# Minibinder design against a fungal coiled-coil protein

The target is a myotonic dystrophy protein kinase coiled coil domain-containing protein from fungi.

Target sequence: MAAAKFEAEMQAFQALQREFTKVVQSRTQLESQLKENEMVSKEFDLLKDDATVYKLIGPVLVKQDRAEATTNVKKRIEFITSEIKRLEKQINEMEEKQEKKRSEMMQMQQALQAQRQQA

Starting binder sequence: MEALTLNRDEAIEFLRRKIRRAERRGTRRSRRYIRIYRRAIRVVEGLPPDQEIGIIIMDPEEEEEFLESEDSERIIAEAYRFVDQ

This is the structural model for those sequences.
């Protein structure tokens, strides 16, 4: 009974660790996307007044309203920034849950070890 | 996504690289893409030589996913009709 519970808790802990890894990877991907979008916004700020802006959609160059394209990039930056903050909060919460679970499992392991020595 | 800031000749070379990539694929879809790229080159050739051109582009992985999607043929067909006007 106690050994089976420890094993079940260990598998739950490992699942939590895998999920944590996925969330951290998602934040890293969003940080890369944020950097890319910030570079695009900076490029738009440096364009000459008479520059023409296109978006490549498949093979087609579609002329863009420069002000609209700039606004859209800034809105994407705001969205990605808020998503990163959400994930950072989630990461902190998962770190706390992992530490609590790790401590509980350590106590279970010590109890099992003590039972084996008495047998 | 990324943005490129190019002059006229650089934009033409960018489109020619897309054509060479499409030629290597050799599919019916790729031959259609080549025709569209060539039309875009003719439009860009009409710009002043020092015209600053910004191009917003998909990452290589995003472009590949787009080309494999069901929507790509519809979007390309609509754009092809638009370019012919």
């Amino acid at each position: 009974m106690a050994a089976a519970k420890f094993e079940a808790e260990m598998q739950a802990f490992q699942a939590l660790q895998r999920e944590f890894t996925k969330v951290v990877q998602s934040r890293t991907q969003l940080e890369s996307q944020l950097k890319e979008n910030e570079m695009v916004s900076k490029e738009f700020d440096l364009l000459k007044d008479d520059a023409t802006v296109y978006k490549l959609i498949g093979p087609v160059l579609v002329k863009q309203d420069r002000a609209e394209a700039t606004t859209n990039v800034k809105k994407r930056i705001e969205f990605i920034t808020s998503e990163i903050k959400r994930l950072e909060k989630q990461i902190n919460e998962m770190e706390e849950k992992q530490e609590k679970k790790r401590s509980e499992m350590m106590q279970m392991q010590q109890a099992l070890q003590a039972q084996r020595q008495q047998a | 996504m990324e943005a490129l800031t190019l002059n006229r000749d650089e934009a033409i070379e960018f489109l020619r690289r897309k054509i060479r990539r499409a030629e290597r694929r050799g599919t019916r879809r790729s031959r259609r893409y080549i025709r569209i790229y060539r039309r875009a080159i003719r439009v860009v050739e009409g710009l002043p030589p020092d015209q600053e051109i910004g191009i917003i582009i998909m990452d290589p992985e995003e472009e590949e996913e787009f080309l494999e999607s069901e929507d790509s043929e519809r979007i390309i067909a609509e754009a092809y009709r638009f370019v012919d006007q």

Every structure here is a prediction, and every verdict on binding is computed from those structures rather than measured.

## The target's P59 loop and the paired strands

The first mutant is Y33D, in the binder's second helix, where the tyrosine rests against the target's loop residue P59. Computed binding is essentially unchanged, and the starting design remains the current lead. The aspartate still reaches P59, so an aromatic ring seems unnecessary here.

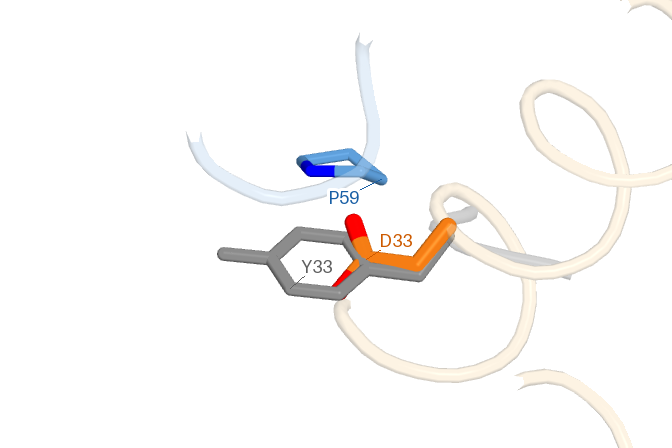
Y33D beside the target's P59, with the old side chain in gray, the new one in orange and target residues in blue. These views use one predicted model apiece and draw its polar contacts as dashes; only those that persist from model to model count as bonds in the text.

I55N/I56M/F66Y alters the binder's second strand and third helix. I56 lies against the target's F44, V53 and K55, and its backbone hydrogen-bonds to the target's Y54 and L56, pairing the two proteins' strands. I55 only grazes the target's Y54, L56 and L61, while F66 has no consistent partner. This mutant is far less likely to bind, by the model, and is dropped. It has no reliable docked position. Asparagine is polar and a poor strand former, which may matter, but the swaps cannot be separated.

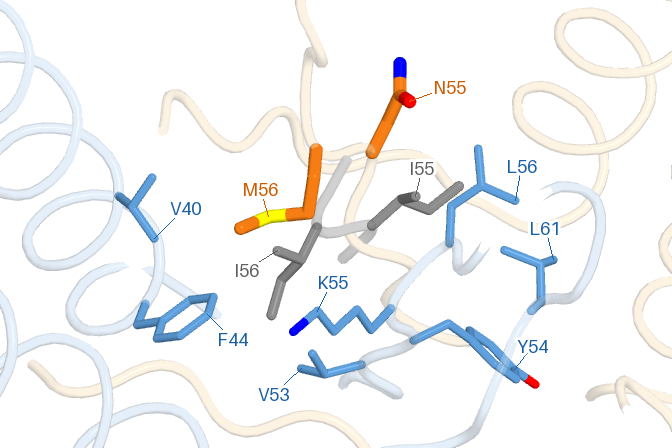
I55N and I56M laid onto the earlier design's pose, near the target's F44, V53, Y54, K55, L56 and L61.

L15K/E52S/I53L changes the first helix and the entrance to the second strand. The binder's L15 touches the target's L61, and its I53 touches the target's Y54. E52 lies along the target's L47, K48 and A51, hydrogen-bonds to the K48 backbone and pairs backbones with T52. Computed binding goes down sharply, so the current lead stands. The model cannot place the mutant with confidence. A short serine, or a charge facing the target's L61, could each cost nonpolar contact.

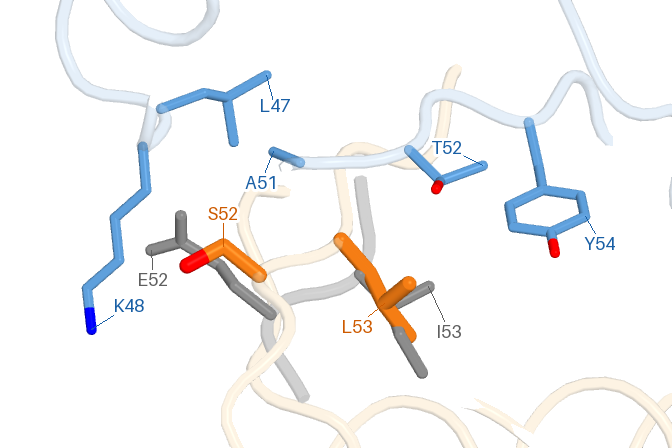
E52S and I53L with the target's L47, K48, A51, T52 and Y54.

In E2V/I53F/I56V, the binder's first-strand E2, which just brushes the target's V40, changes along with the isoleucines facing the target's Y54 and F44. The mutant scores far below the current lead and is set aside. Its docking is uncertain, leaving no contacts to interpret. Valine may underfill the space by F44, or phenylalanine may crowd Y54.

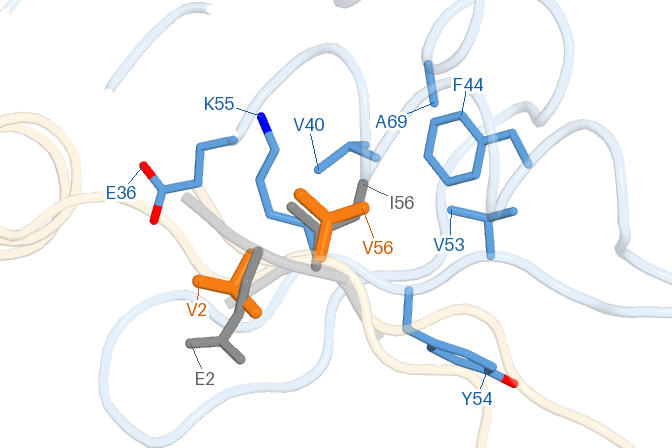
E2V and I56V among the target's E36, V40, F44, V53, Y54, K55 and A69.

M1L/E2R/I56L changes the binder's E2 and I56 together with its M1, which touches the target's helical residues V40, V73 and R76. The modelled interaction gets stronger, and this mutant becomes the current lead. The binder's L1 retains only V40, R2 still just brushes V40, and L56 keeps the isoleucine's partners and backbone bonds. Elsewhere, the binder's I55 settles against the target's L61, and its E62 forms a salt bridge with the target's R76. A slightly different seating may explain the gain, though no single swap can take the credit.

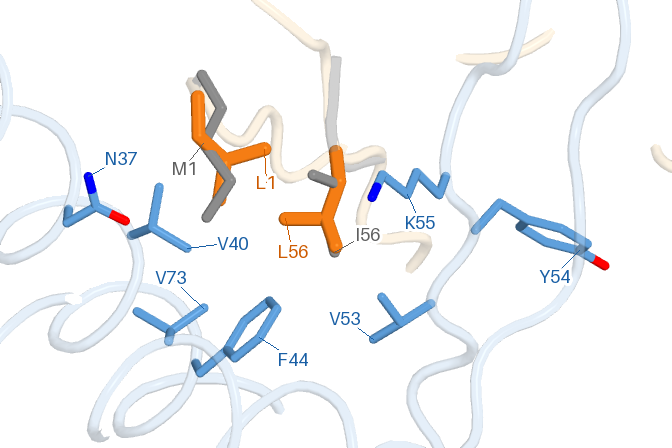
M1L and I56L with the target's N37, V40, F44, V53, Y54, K55 and V73.

## The binder's helices and strand side chains

K18S shortens a first-helix lysine that has only glancing contact with the target's L56. Computed binding holds about level, and the swap is not kept. The serine has no regular partner. The binder's L1 picks up the target's R76 while its L15 loses L61. The lysine appears to contribute little.

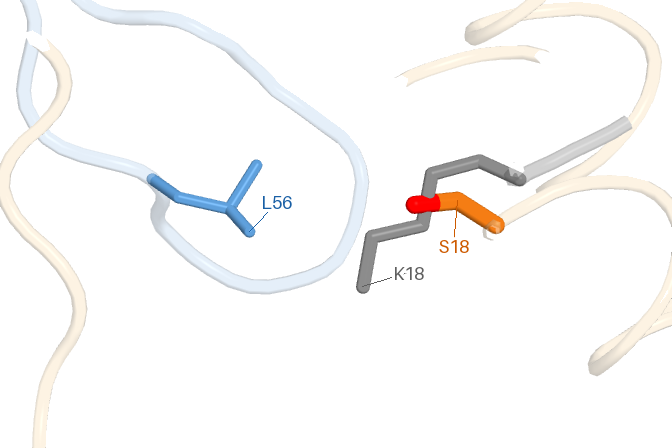
K18S near the target's L56.

R2W/I53Y/L56R replaces the binder's arginine near the target's V40, its isoleucine on Y54, and its leucine against F44, V53 and K55. The combination is computed to be very unfavorable and is discarded. No dependable complex emerges. Arginine would bring a charge into a largely nonpolar site, next to the target's positive K55, although the new aromatic residues may share the blame.

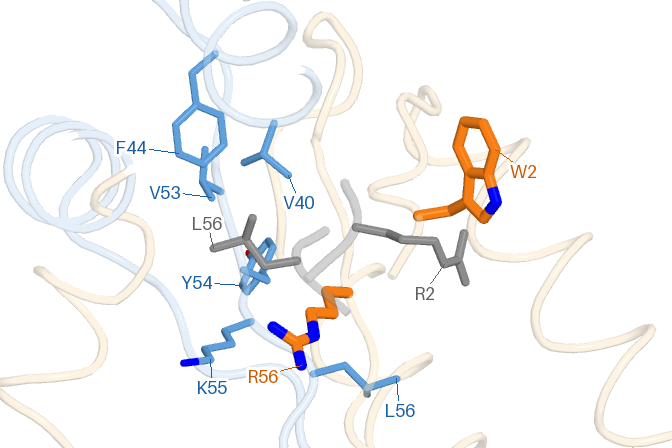
R2W and L56R laid onto the earlier design's pose, by the target's V40, F44, V53, Y54, K55 and L56.

L4E/E52R/L56F combines a swap at the binder's L4, a first-strand residue without a lasting target contact, with swaps at E52, beside the target's L47, K48 and A51, and at the leucine facing F44. The modelled interaction gets much weaker, and the current lead stays. The binder shifts position. Its E4 still has no partner, and R52 keeps only the backbone pairing with the target's T52. F56 additionally reaches the target's V40, A69 and V73, while the binder's L1 loses V40 and its L15 loses L61. The ring may be wedging the binder out of place, and arginine may suit the neighborhood of K48 poorly. Touching more residues at one position does not guarantee a better interface.

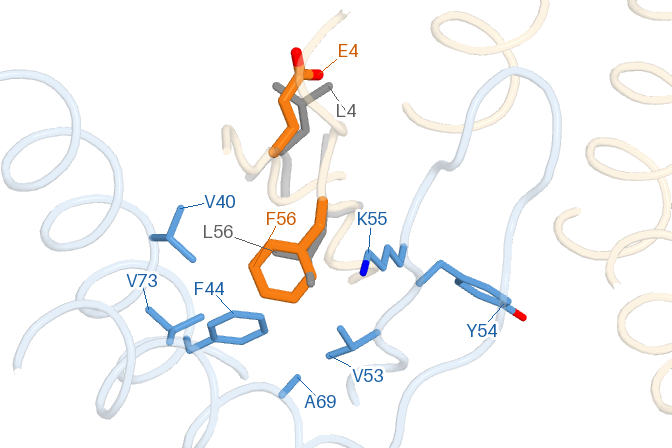
L4E and L56F with the target's V40, F44, V53, Y54, K55, A69 and V73.

L67Q puts a polar residue in the binder's third helix, where the leucine skims the target's G58. The mutant scores about even with the current lead, which is retained. Glutamine finds no consistent contact, and the binder's A79 loses the target's V60. Both contacts seem peripheral.

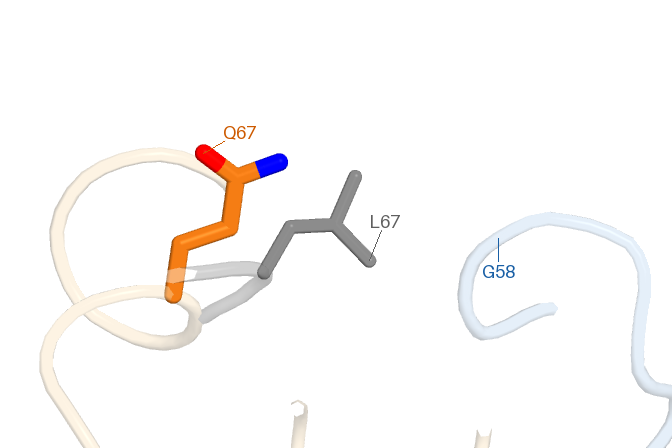
L67Q near the target's G58.

I36V trims a second-helix side chain that sits against the target's P59 and V60. By the model, the mutant is about as likely to bind as before, and it is not carried forward. Valine touches the same residues, so the extra methyl group of isoleucine looks dispensable.

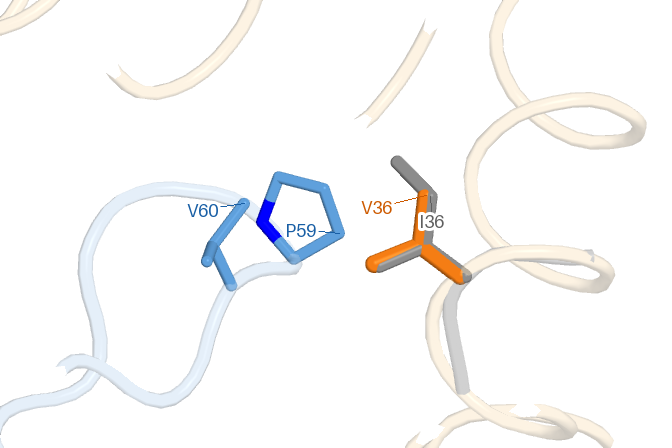
I36V against the target's P59 and V60.

## The target's V40 to L47 helix and the adjoining strand

L1K/E52D/L67V changes the binder's leucines by the target's V40 and G58, and the glutamate that lies along L47, K48 and A51. Computed binding goes down steeply, and none of these swaps is kept. The binder's K1 retains V40 and adds a backbone hydrogen bond to the target's E36, while V67 has no stable partner. D52 keeps the target's K48, A51 and T52 but loses L47 and the hydrogen bond to the K48 backbone. The binder's I55 also leaves the target's L61. Since aspartate preserves the charge, glutamate's reach may be what counts. That would fit the serine and arginine mutants, as serine is short and arginine ends in a different group, but each carries other swaps.

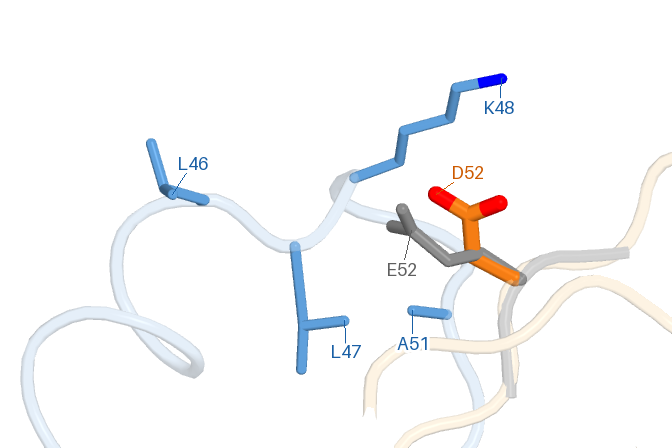
E52D beside the target's L46, L47, K48 and A51.

G54L adds a side chain in the binder's second strand, where glycine contributes only backbone hydrogen bonds to the target's T52 and Y54. The mutant scores above the current lead and takes its place. The leucine preserves those bonds and nestles against the target's E43, F44, L47 and V53. It probably fills a mostly hydrophobic hollow between the target's helix and strand that glycine leaves empty, and it may also steady the binder's strand. Because the swap is made alone, the gain can be assigned to it.

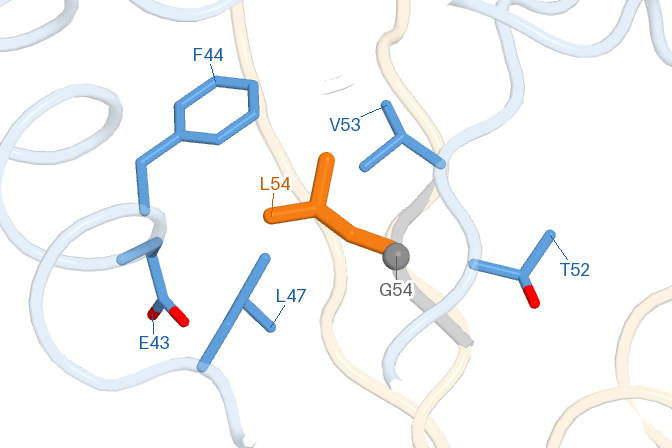
G54L among the target's E43, F44, L47, T52 and V53.

A3V enlarges a first-strand alanine that faces the target's V40 and E43. The swap is computed to be unfavorable, so alanine stays. Valine touches the same residues, but the binder's L56 loses the target's V53 and its I75 loses V60. Space against this helix is probably tight, so the branched side chain may nudge the binder away from its other contacts.

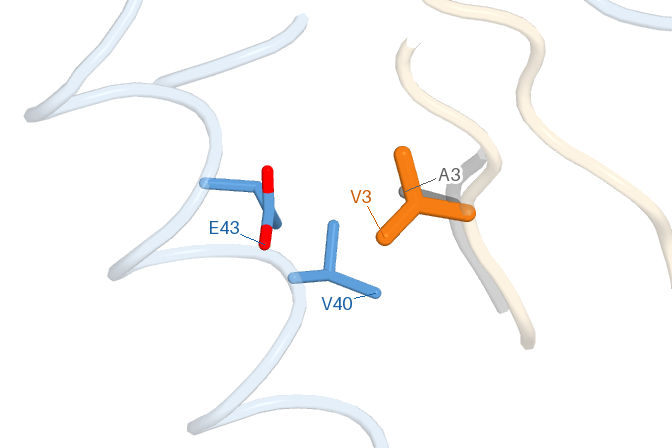
A3V facing the target's V40 and E43.

I55M/F66Y/S72A changes the binder's I55, on the target's L61, along with F66, which now rests on the target's I57, and fourth-helix S72, which grazes I57. Computed binding hardly moves, and the current lead is unchanged. Each new residue keeps its predecessor's contact. The binder's A40 gains the target's L61 and its L67 gains I57, while its L54 loses E43. This surface seems to accept conservative swaps, which makes F66Y a less likely cause of the drop with I55N/I56M/F66Y.

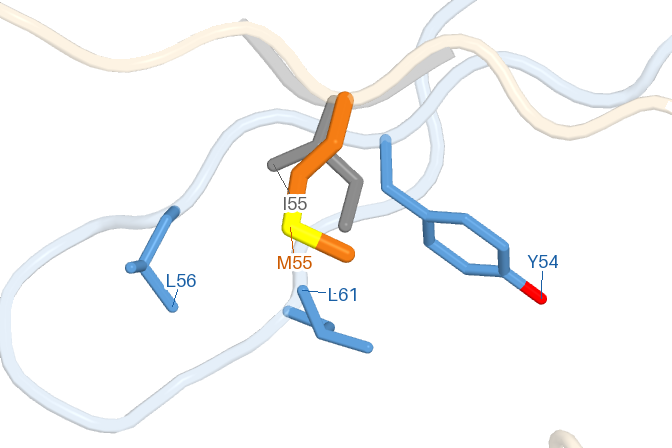
I55M with the target's Y54, L56 and L61.

L56G removes the binder side chain that lies against the target's F44, V53 and K55. The modelled interaction gets weaker, and the leucine is retained. Glycine keeps the backbone hydrogen bonds but none of the side-chain contacts. The salt bridge from the binder's E62 to the target's R76 disappears, and the binder's Y80 replaces I75 on the target's V60. Strand pairing apparently works best with a side chain filling the adjacent space.

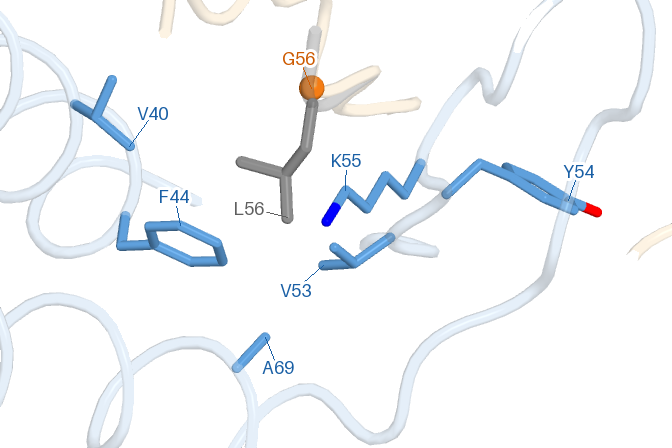
L56G with the target's V40, F44, V53, Y54, K55 and A69.

Q51K/E62D/S72P alters the binder's loop residue Q51, which hydrogen-bonds to the backbone of the target's D50, as well as the salt-bridging E62 and the S72 near the target's I57. The mutant scores roughly level with the current lead and is not adopted. K51 keeps the hydrogen bond, D62 keeps the salt bridge, and P72 has no regular partner. The binder's A40, V43 and Y80 gain the target's L61, Y54 and V60, respectively, while its L15 loses L61. These polar links seem to accommodate different side-chain lengths.

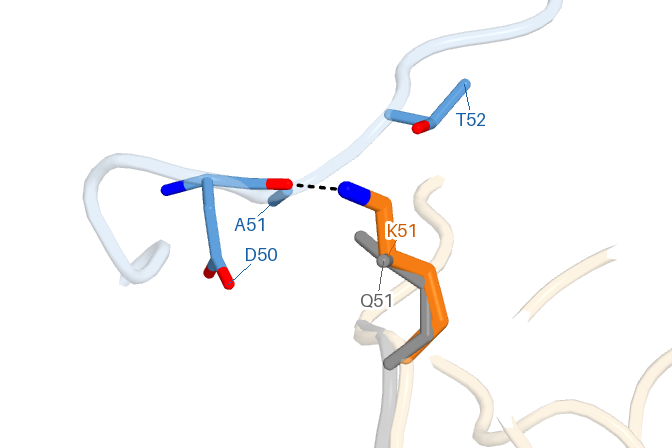
Q51K beside the target's D50, A51 and T52.

## The assembled interface

The best design carries M1L/E2R/G54L/I56L. Its predicted binding is far above that of the starting design, and its interface is modelled with confidence.

Final binder sequence: LRALTLNRDEAIEFLRRKIRRAERRGTRRSRRYIRIYRRAIRVVEGLPPDQEILILIMDPEEEEEFLESEDSERIIAEAYRFVDQ

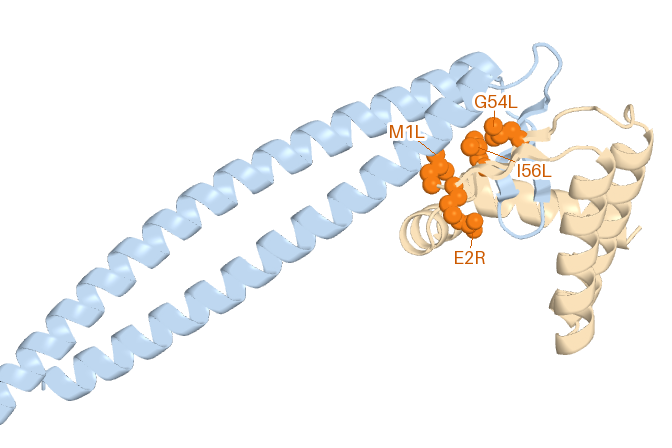
The whole final complex, with the target in pale blue, the binder in pale orange and the side chains that differ from the start as orange spheres.

## What this target wants

The predictions favor a binder strand that pairs with the backbone of the target's T52, Y54 and L56 and fills the space beside F44, L47 and V53. Leucine is favored over glycine at binder positions 54 and 56, each shown by a single swap. They also favor a small alanine at binder position 3, against the target's V40 and E43.

With less certainty, they favor keeping the binder's E52, which reaches the target's L47 and the K48 backbone, and its I53 on the target's Y54. Every mutant that changes either has much weaker computed binding, though always with other swaps present. The same caveat applies to avoiding asparagine at binder position 55, and methionine, valine, phenylalanine or arginine at 56.

Around this core, the model tolerates isoleucine or methionine at binder position 55 on the target's L61, either acidic residue at 62 opposite the target's R76, and the tested swaps at binder positions 18, 33, 36 and 51. On these predictions, the paired strand and its snug nonpolar side chains deserve the most care.